# Side-chain swaps in a minibinder against a glyoxalase-like domain

The starting design is an 81-residue minibinder that lays its β-sheet against a glyoxalase-like domain protein from Actinomycetes.

Target: MSNSNSARVTLLVLYTPQLDECRRFYENLGLRFTPERHGQGPDHYAAVLDDGTVFELYPARPDRRTDDLRLGLAIDGTTAVPPLAQGRHLLTDPDGRTVEVHAS

Starting binder: KGYKIVPQEYDEKKRFFTAVAKKGDKIVIYFSTNLNKRKLYVVYQSKDGAKTEVYKLDEDITEEELIELFEKLAEKYISEN

Predicted complex (target, then binder):
Amino acid sequence: MSNSNSARVTLLVLYTPQLDECRRFYENLGLRFTPERHGQGPDHYAAVLDDGTVFELYPARPDRRTDDLRLGLAIDGTTAVPPLAQGRHLLTDPDGRTVEVHAS
Amino acid sequence: KGYKIVPQEYDEKKRFFTAVAKKGDKIVIYFSTNLNKRKLYVVYQSKDGAKTEVYKLDEDITEEELIELFEKLAEKYISEN
Repeated sequence: MSNSNSARVTLLVLYTPQLDECRRFYENLGLRFTPERHGQGPDHYAAVLDDGTVFELYPARPDRRTDDLRLGLAIDGTTAVPPLAQGRHLLTDPDGRTVEVHAS
Repeated sequence: KGYKIVPQEYDEKKRFFTAVAKKGDKIVIYFSTNLNKRKLYVVYQSKDGAKTEVYKLDEDITEEELIELFEKLAEKYISEN
């Protein structure tokens, strides 16, 4: 049920020293990344979620990675790698972030 | 053995390799290896949901030794679940 709050998340950027590891981890949960580059910025990955939210992975030094972040994702568990049973799972991404997965 | 290790992604230049363990047609374990970082990242199904483990790799590990490690871990995790 939607609430009356008119704001919504449109962009999330994760900075990571483990770009390919994180790309594959989130792809295994159903995100589909494409490589991107903006001007003189670094090569990175972007995925567009079902609601239009952009989820990006940017390379970073270990001391500049996004930390103390817990993500929630609702996914199709039958197509995940490995497939996930219906319900809630707490995963740890390659950088140690908690990812709360709601599989259906 | 009841399972099979199947390569998923192989990037020789980045020394980044992924594979899965299948039991029959079902993927039960995901392996992510970065030889430059000497890291093996594992996601597997347990009865309490998916679990993640991280292992440090020997500097000079060979591809054959890496596959043997995948098999050892698959046997362990499958026998525990």

Binder Glu9, Lys14, Phe16, Asn34 and Lys37 face a charged, largely helical patch comprising the target's Asp20, Glu21, Arg23 and Arg24. Binder Ile27, Tyr30 and Val43 meet the target loop from Val81 to Pro83, while Tyr41 lies against the target's Phe25, Asp93 and Pro94. The binder's fifth strand runs beside the target strand bearing His89 to Thr92.

All structures and binding effects described here are computed predictions rather than measurements. Each variant is compared with the parent, the best design up to that point, and its swaps are kept only if it improves on that parent.

## Glutamate 9 to serine, threonine 52 to valine

With Ser9 and Val52, the complex shows severely impaired predicted binding. No reliable binding arrangement emerges. Serine cannot reproduce Glu9's salt bridges to the target's Arg23 and Arg24, and valine removes a hydroxyl beside the target's Thr92, but either loss could be responsible.

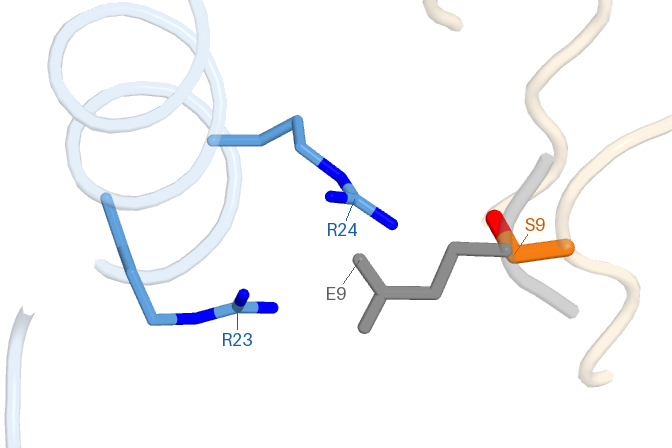
Glutamate 9 to serine, overlaid on the parent's pose near target Arg23 and Arg24, with the old side chain gray, the new one orange and target residues blue. Here and below, any dashes link polar atoms that lie close in one sampled model; the text counts only contacts that most of the models share.

## Lysine 14 to leucine, tyrosine 41 to isoleucine

The Leu14 and Ile41 pair counts as a loss for predicted binding. In a binder loop, leucine only grazes the target's Asp20, where lysine formed a salt bridge. On the fourth strand, isoleucine retains the target's Pro94 but gives up Phe25, Asp93 and a hydrogen bond to the Thr92 backbone, suggesting it is too short.

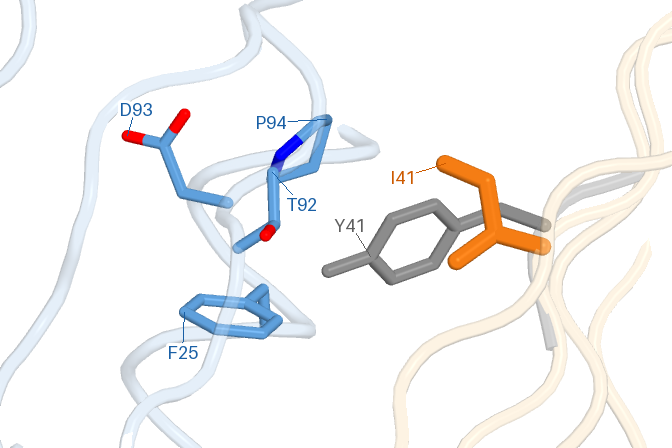
Tyrosine 41 to isoleucine, with target Phe25, Thr92, Asp93 and Pro94.

## Tyrosine 30 to leucine, glutamine 45 to threonine

The predicted effect of Leu30 and Thr45 is greatly reduced target engagement. Tyr30, on the third strand, spans the target's Arg24, Asn28 and Val81; leucine loses Arg24 and merely brushes the others. Thr45 settles against the target's Pro82, but binder Ala50 and Thr52 lose their packing against the target strand.

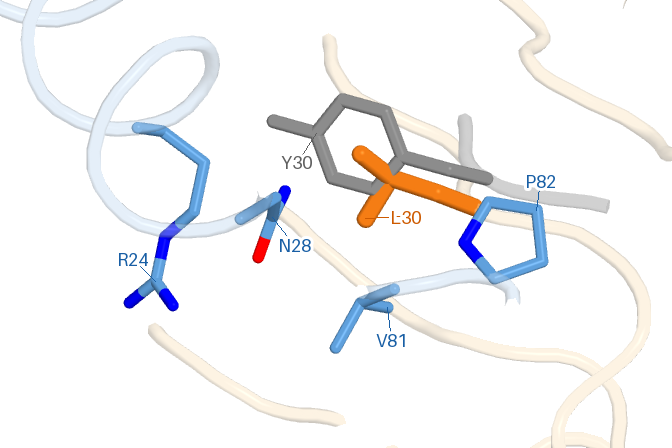
Tyrosine 30 to leucine, with target Arg24, Asn28, Val81 and Pro82.

## Threonine 52 to serine, valine 54 to histidine

The Ser52 and His54 variant is predicted to bind more tightly than the parent. Both swaps lie on the fifth strand. Where threonine simply rested against the target's Thr92, serine hydrogen-bonds to its side chain and backbone. Histidine reaches the target's Asp93 backbone, whereas valine made no lasting contact. Polar pairing along this edge probably helps, although the contributions cannot be separated. This variant becomes the parent.

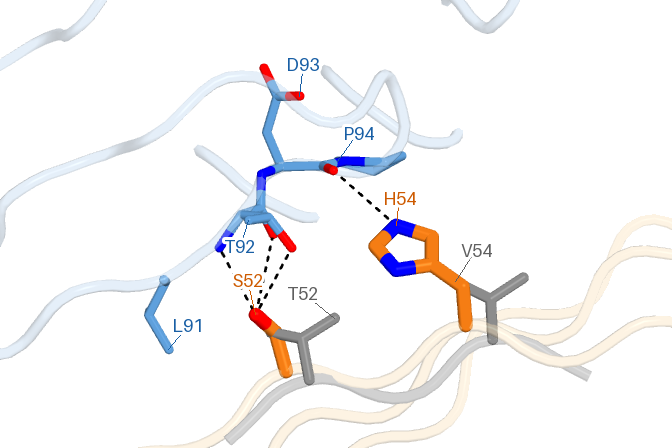
Threonine 52 to serine and valine 54 to histidine, with target Leu91 through Pro94.

## Glutamate 9 to lysine, lysine 14 to tryptophan

Lys9 and Trp14 leave a much weaker binder in the prediction. Charge reversal on the first strand removes salt bridges to the target's Arg23 and Arg24 and places a positive group near Arg23. Tryptophan also forfeits the bridge to target Asp20, so both swaps plausibly spoil charge complementarity.

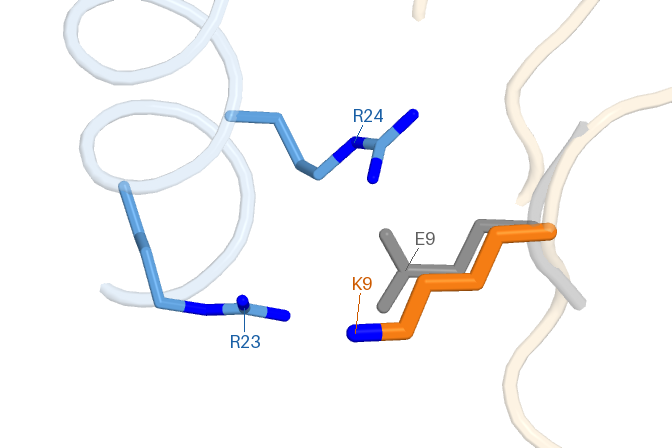
Glutamate 9 to lysine, with target Arg23 and Arg24.

## Lysine 14 to phenylalanine, phenylalanine 16 to glycine

The binder bearing Phe14 and Gly16 is predicted to underperform the parent. Neither new residue holds the target, so the Lys14 bridge to target Asp20 and the Phe16 packing against Asp20 and Glu21 both disappear. Glycine may also loosen the binder's second strand.

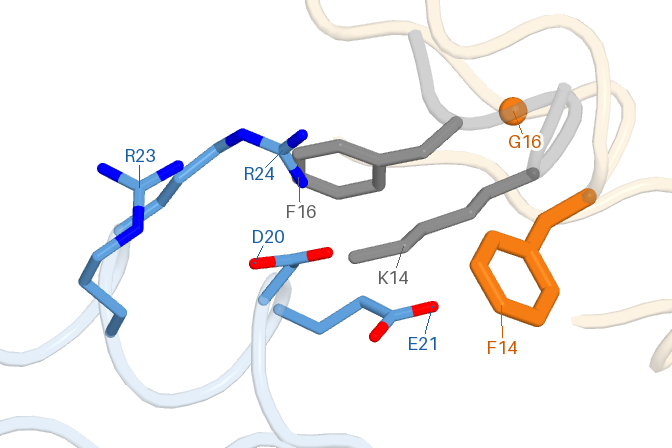
Lysine 14 to phenylalanine and phenylalanine 16 to glycine, with target Asp20, Glu21, Arg23 and Arg24.

## Valine 20 to glutamate, tyrosine 44 to leucine

With Glu20 and Leu44 in the binder, modelled binding is sharply impaired. The original residues only skim the target's Val81 and Pro82, and their replacements make no sustained contact. Yet the binder shifts, and its Glu9 and Lys14 lose their salt bridges. The local contacts do not explain this; altered support of the sheet is one possibility.

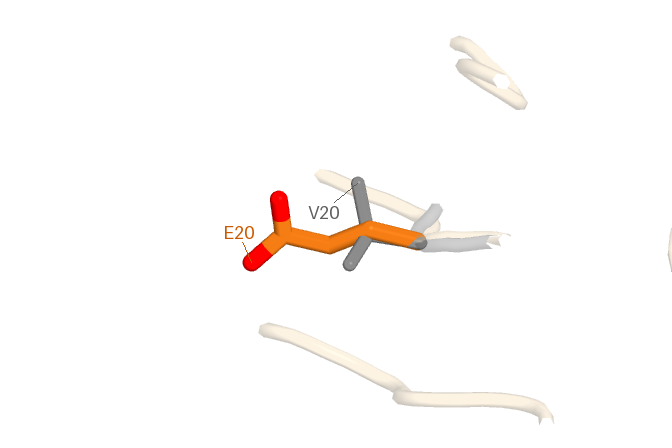
Valine 20 to glutamate, with the parent overlaid on the new pose and no target residue near enough to show.

## Lysine 37 to arginine, serine 52 to tyrosine

The Arg37 and Tyr52 pair amounts to a heavy loss for predicted binding. Arginine preserves the binder loop's links to the target's Pro17 backbone and Glu21. Tyrosine contacts target Leu91 and Thr92 but drops serine's bond to the Thr92 backbone, and binder Ala50 lets go of target His89 and Leu91. The bulky ring may wedge the strands apart.

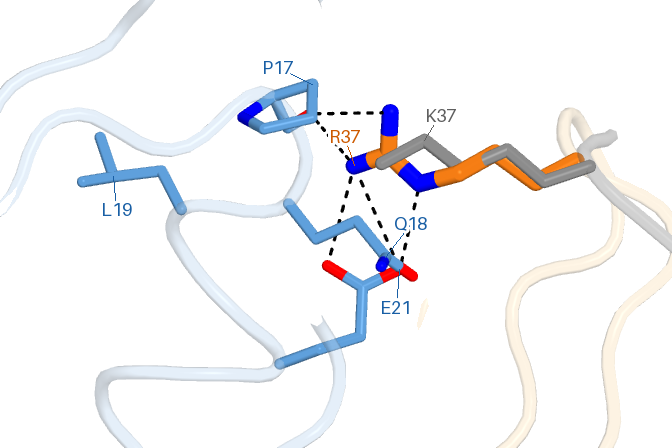
Lysine 37 to arginine, with target Pro17, Gln18, Leu19 and Glu21.

## Phenylalanine 16 to aspartate, phenylalanine 70 to arginine

The computed effect of Asp16 and Arg70 is improved target engagement. Aspartate trades the ring's packing against target Asp20 and Glu21 for a salt bridge with Arg24, which also gains hydrogen bonds from binder Tyr30 and Ser32 and contact with Thr18. This network appears to outweigh repulsion from the neighboring acids. Position 70, in the binder's helix, stays clear of the target, though an indirect contribution is possible. Both swaps are carried forward.

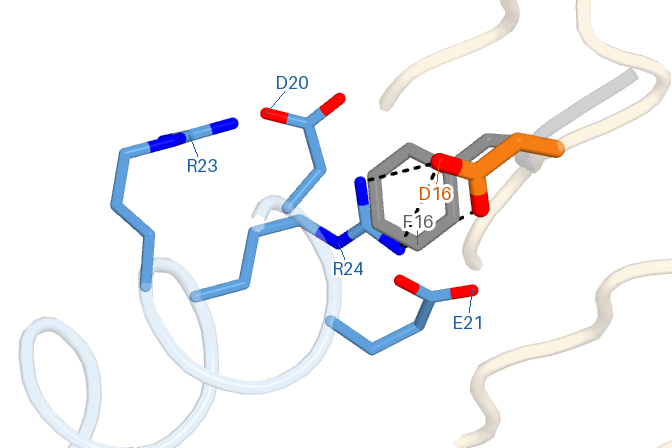
Phenylalanine 16 to aspartate, with target Asp20, Glu21, Arg23 and Arg24.

## Lysine 14 to tyrosine, asparagine 34 to arginine

The Tyr14 and Arg34 variant is expected to bind far less tightly than the parent. Tyrosine leaves the target's Asp20 for Arg24 and Glu27, while arginine converts Asn34's hydrogen bond with target Glu21 into a salt bridge. These contacts look attractive individually, but they come with a shifted pose that may fit less well overall.

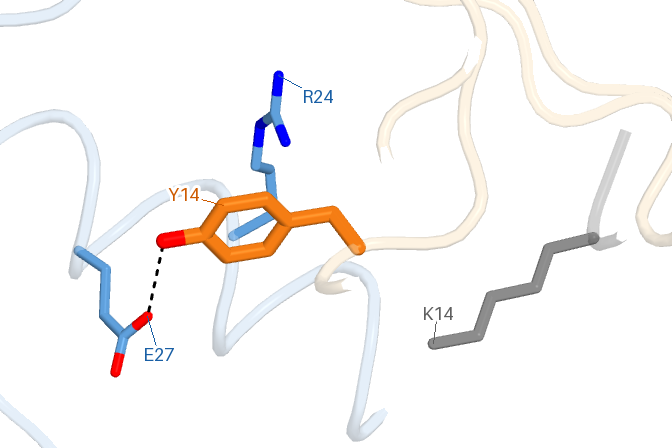
Lysine 14 to tyrosine, with the parent overlaid on the new pose, near target Arg24 and Glu27.

## Glutamate 12 to lysine, tyrosine 41 to phenylalanine

Lys12 and Phe41 yield a stronger predicted binder. Phenylalanine gives up the hydrogen bond to the target's Thr92 backbone but nestles against Phe25, Thr92, Asp93 and Pro94. Binder Val43 now reaches Phe25, and Gln45 engages target Pro82 and Pro83. The ring seems to matter more than its hydroxyl. Loop position 12 has no persistent target contact, although its charge reversal could contribute. This variant becomes the parent.

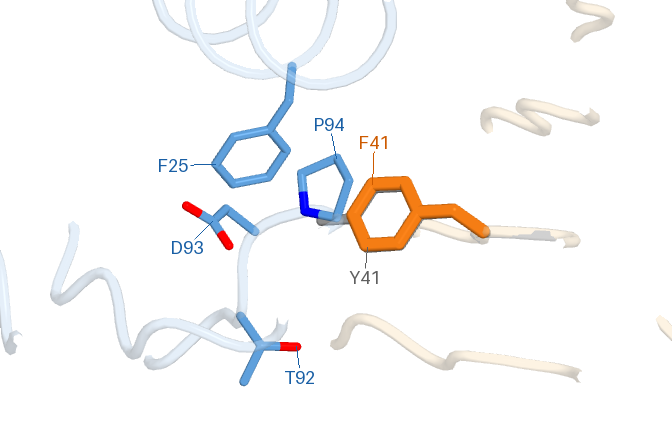
Tyrosine 41 to phenylalanine, with target Phe25, Thr92, Asp93 and Pro94.

## Tyrosine 30 to phenylalanine, lysine 39 to histidine

The binder bearing Phe30 and His39 falls far short of the parent in the prediction. Its placement is too uncertain to assign contacts. Phenylalanine lacks the hydroxyl that bonds to target Arg24, and histidine replaces a flexible lysine lying along target Gln18; either could matter.

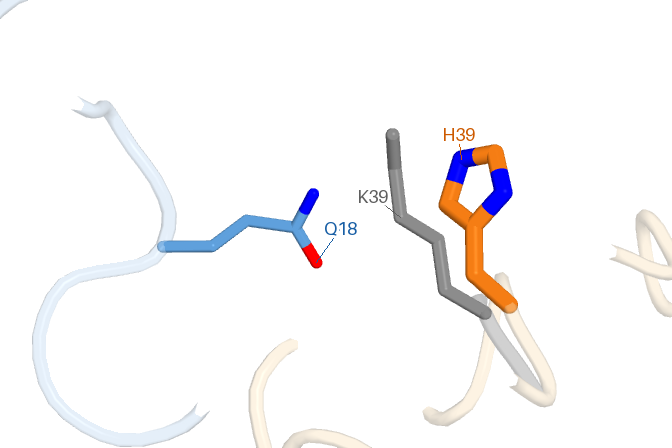
Lysine 39 to histidine, overlaid on the parent's pose beside target Gln18.

## Lysine 37 to arginine, alanine 50 to serine

With Arg37 and Ser50, the complex shows impaired predicted binding. Arginine again keeps lysine's polar links and adds packing against target Gln18 and Glu21. Serine retains the backbone hydrogen bond to target His89 but loses alanine's packing there, and binder Tyr30 slips off target Val81. These small losses may explain the decline, though arginine is never tested alone.

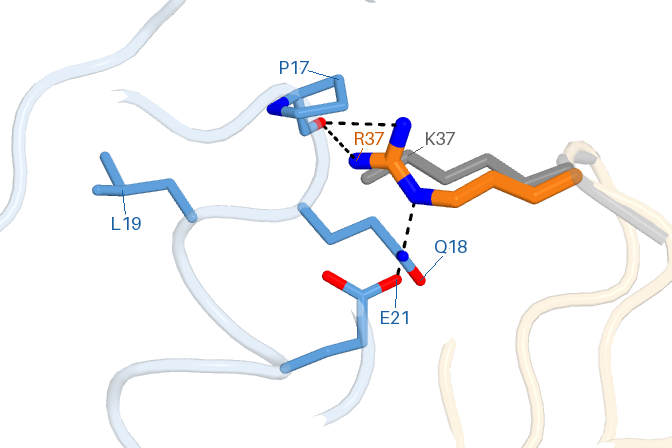
Lysine 37 to arginine, with target Pro17, Gln18, Leu19 and Glu21.

## Isoleucine 29 to proline, lysine 39 to tyrosine

The Pro29 and Tyr39 pair is a major setback for predicted binding. Tyrosine keeps contact with target Gln18 and adds a hydrogen bond to Glu21. Proline loses isoleucine's glancing contact with target Pro82 and, lacking a backbone NH, may distort the third strand. Consistent with that, neighboring Tyr30 loses its bond to target Arg24.

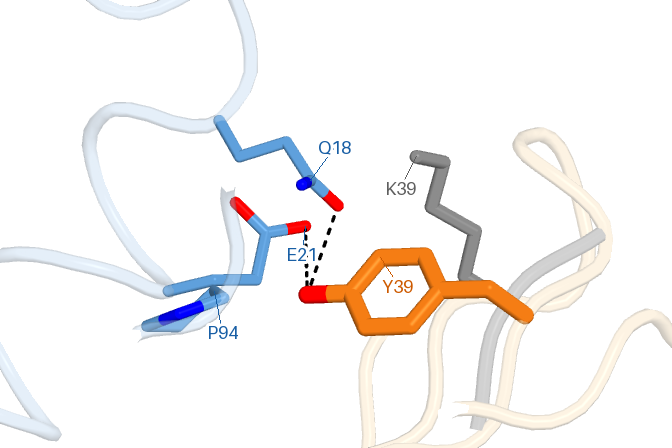
Lysine 39 to tyrosine, with target Gln18, Glu21 and Pro94.

## Asparagine 34 to aspartate, histidine 54 to valine

The modelled effect of Asp34 and Val54 is a steep drop in target engagement. Aspartate sets a negative charge beside target Glu21, where asparagine made a hydrogen bond. Restoring valine removes histidine's bonds to target Thr92 and Asp93 and its contact with Pro94. Binder Tyr30 and Ser32 also release target Arg24, so both sides of the interface appear to suffer.

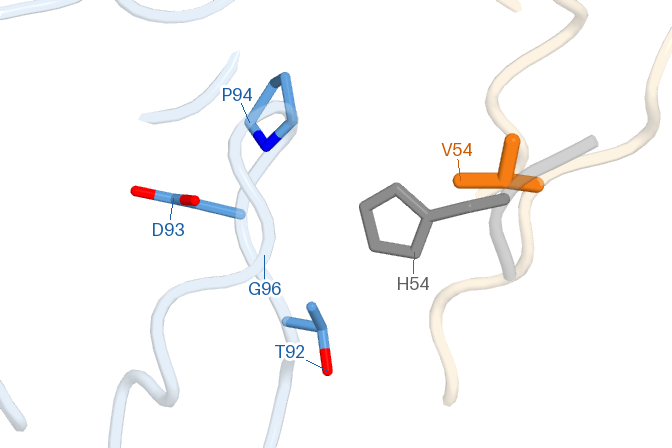
Histidine 54 to valine, with target Thr92, Asp93, Pro94 and Gly96.

## Tyrosine 30 to aspartate, phenylalanine 41 to leucine

The Asp30 and Leu41 variant is predicted to bind much less tightly than the parent. Aspartate bonds to the target's Asn28 but abandons Arg24 and Val81. Leucine keeps target Phe25 and Pro94 while losing Thr92 and Asp93. Neither smaller side chain seems able to cover the surface its aromatic predecessor does.

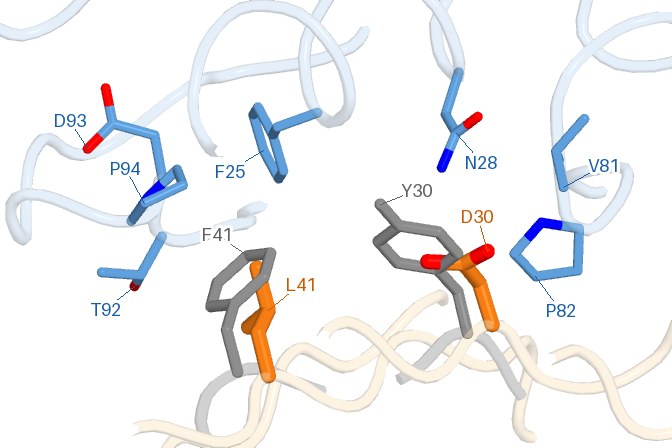
Tyrosine 30 to aspartate and phenylalanine 41 to leucine, with target Phe25, Asn28, Val81, Pro82 and Thr92 through Pro94.

## The final design

The best design carries Lys12, Asp16, Phe41, Ser52, His54 and Arg70. Its predicted binding is far better than that of the start, and its interface is modelled with confidence.

Final binder: KGYKIVPQEYDKKKRDFTAVAKKGDKIVIYFSTNLNKRKLFVVYQSKDGAKSEHYKLDEDITEEELIELREKLAEKYISEN

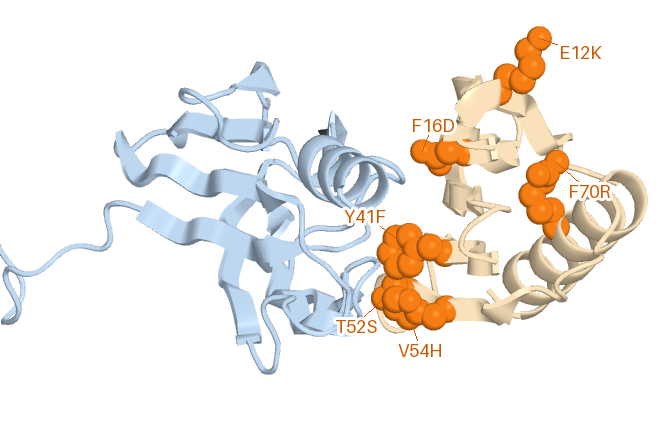
The final complex, with the target pale blue, the binder pale orange and side chains that differ from the start as orange spheres.

## What the target asks of a binder

Because the swaps come in pairs, preferences at single positions remain inferences. At the target helix, the predictions favor matched polar groups: binder Lys14 for Asp20, Asn34 and Lys37 for Glu21, and Asp16, Tyr30 and Ser32 around Arg24. Over the target's Phe25 and Pro94, they favor an aromatic ring at binder position 41, with phenylalanine in the best design, while Ile27, Val43 and Gln45 cover the loop around target Pro82. Along the target strand, they favor small Ala50 and Ser52, followed by a hydrogen-bonding His54.

The predictions argue against replacing the binder's Lys14 or Tyr30, shrinking the ring at 41, or putting bulk at 52, proline within the sheet or an acid at 34. Variants replacing binder Glu9, Lys37 or Lys39 also fare worse, although Glu9's salt bridges are absent from the final model. Added contacts appear most useful when they preserve the pose and its existing hydrogen bonds.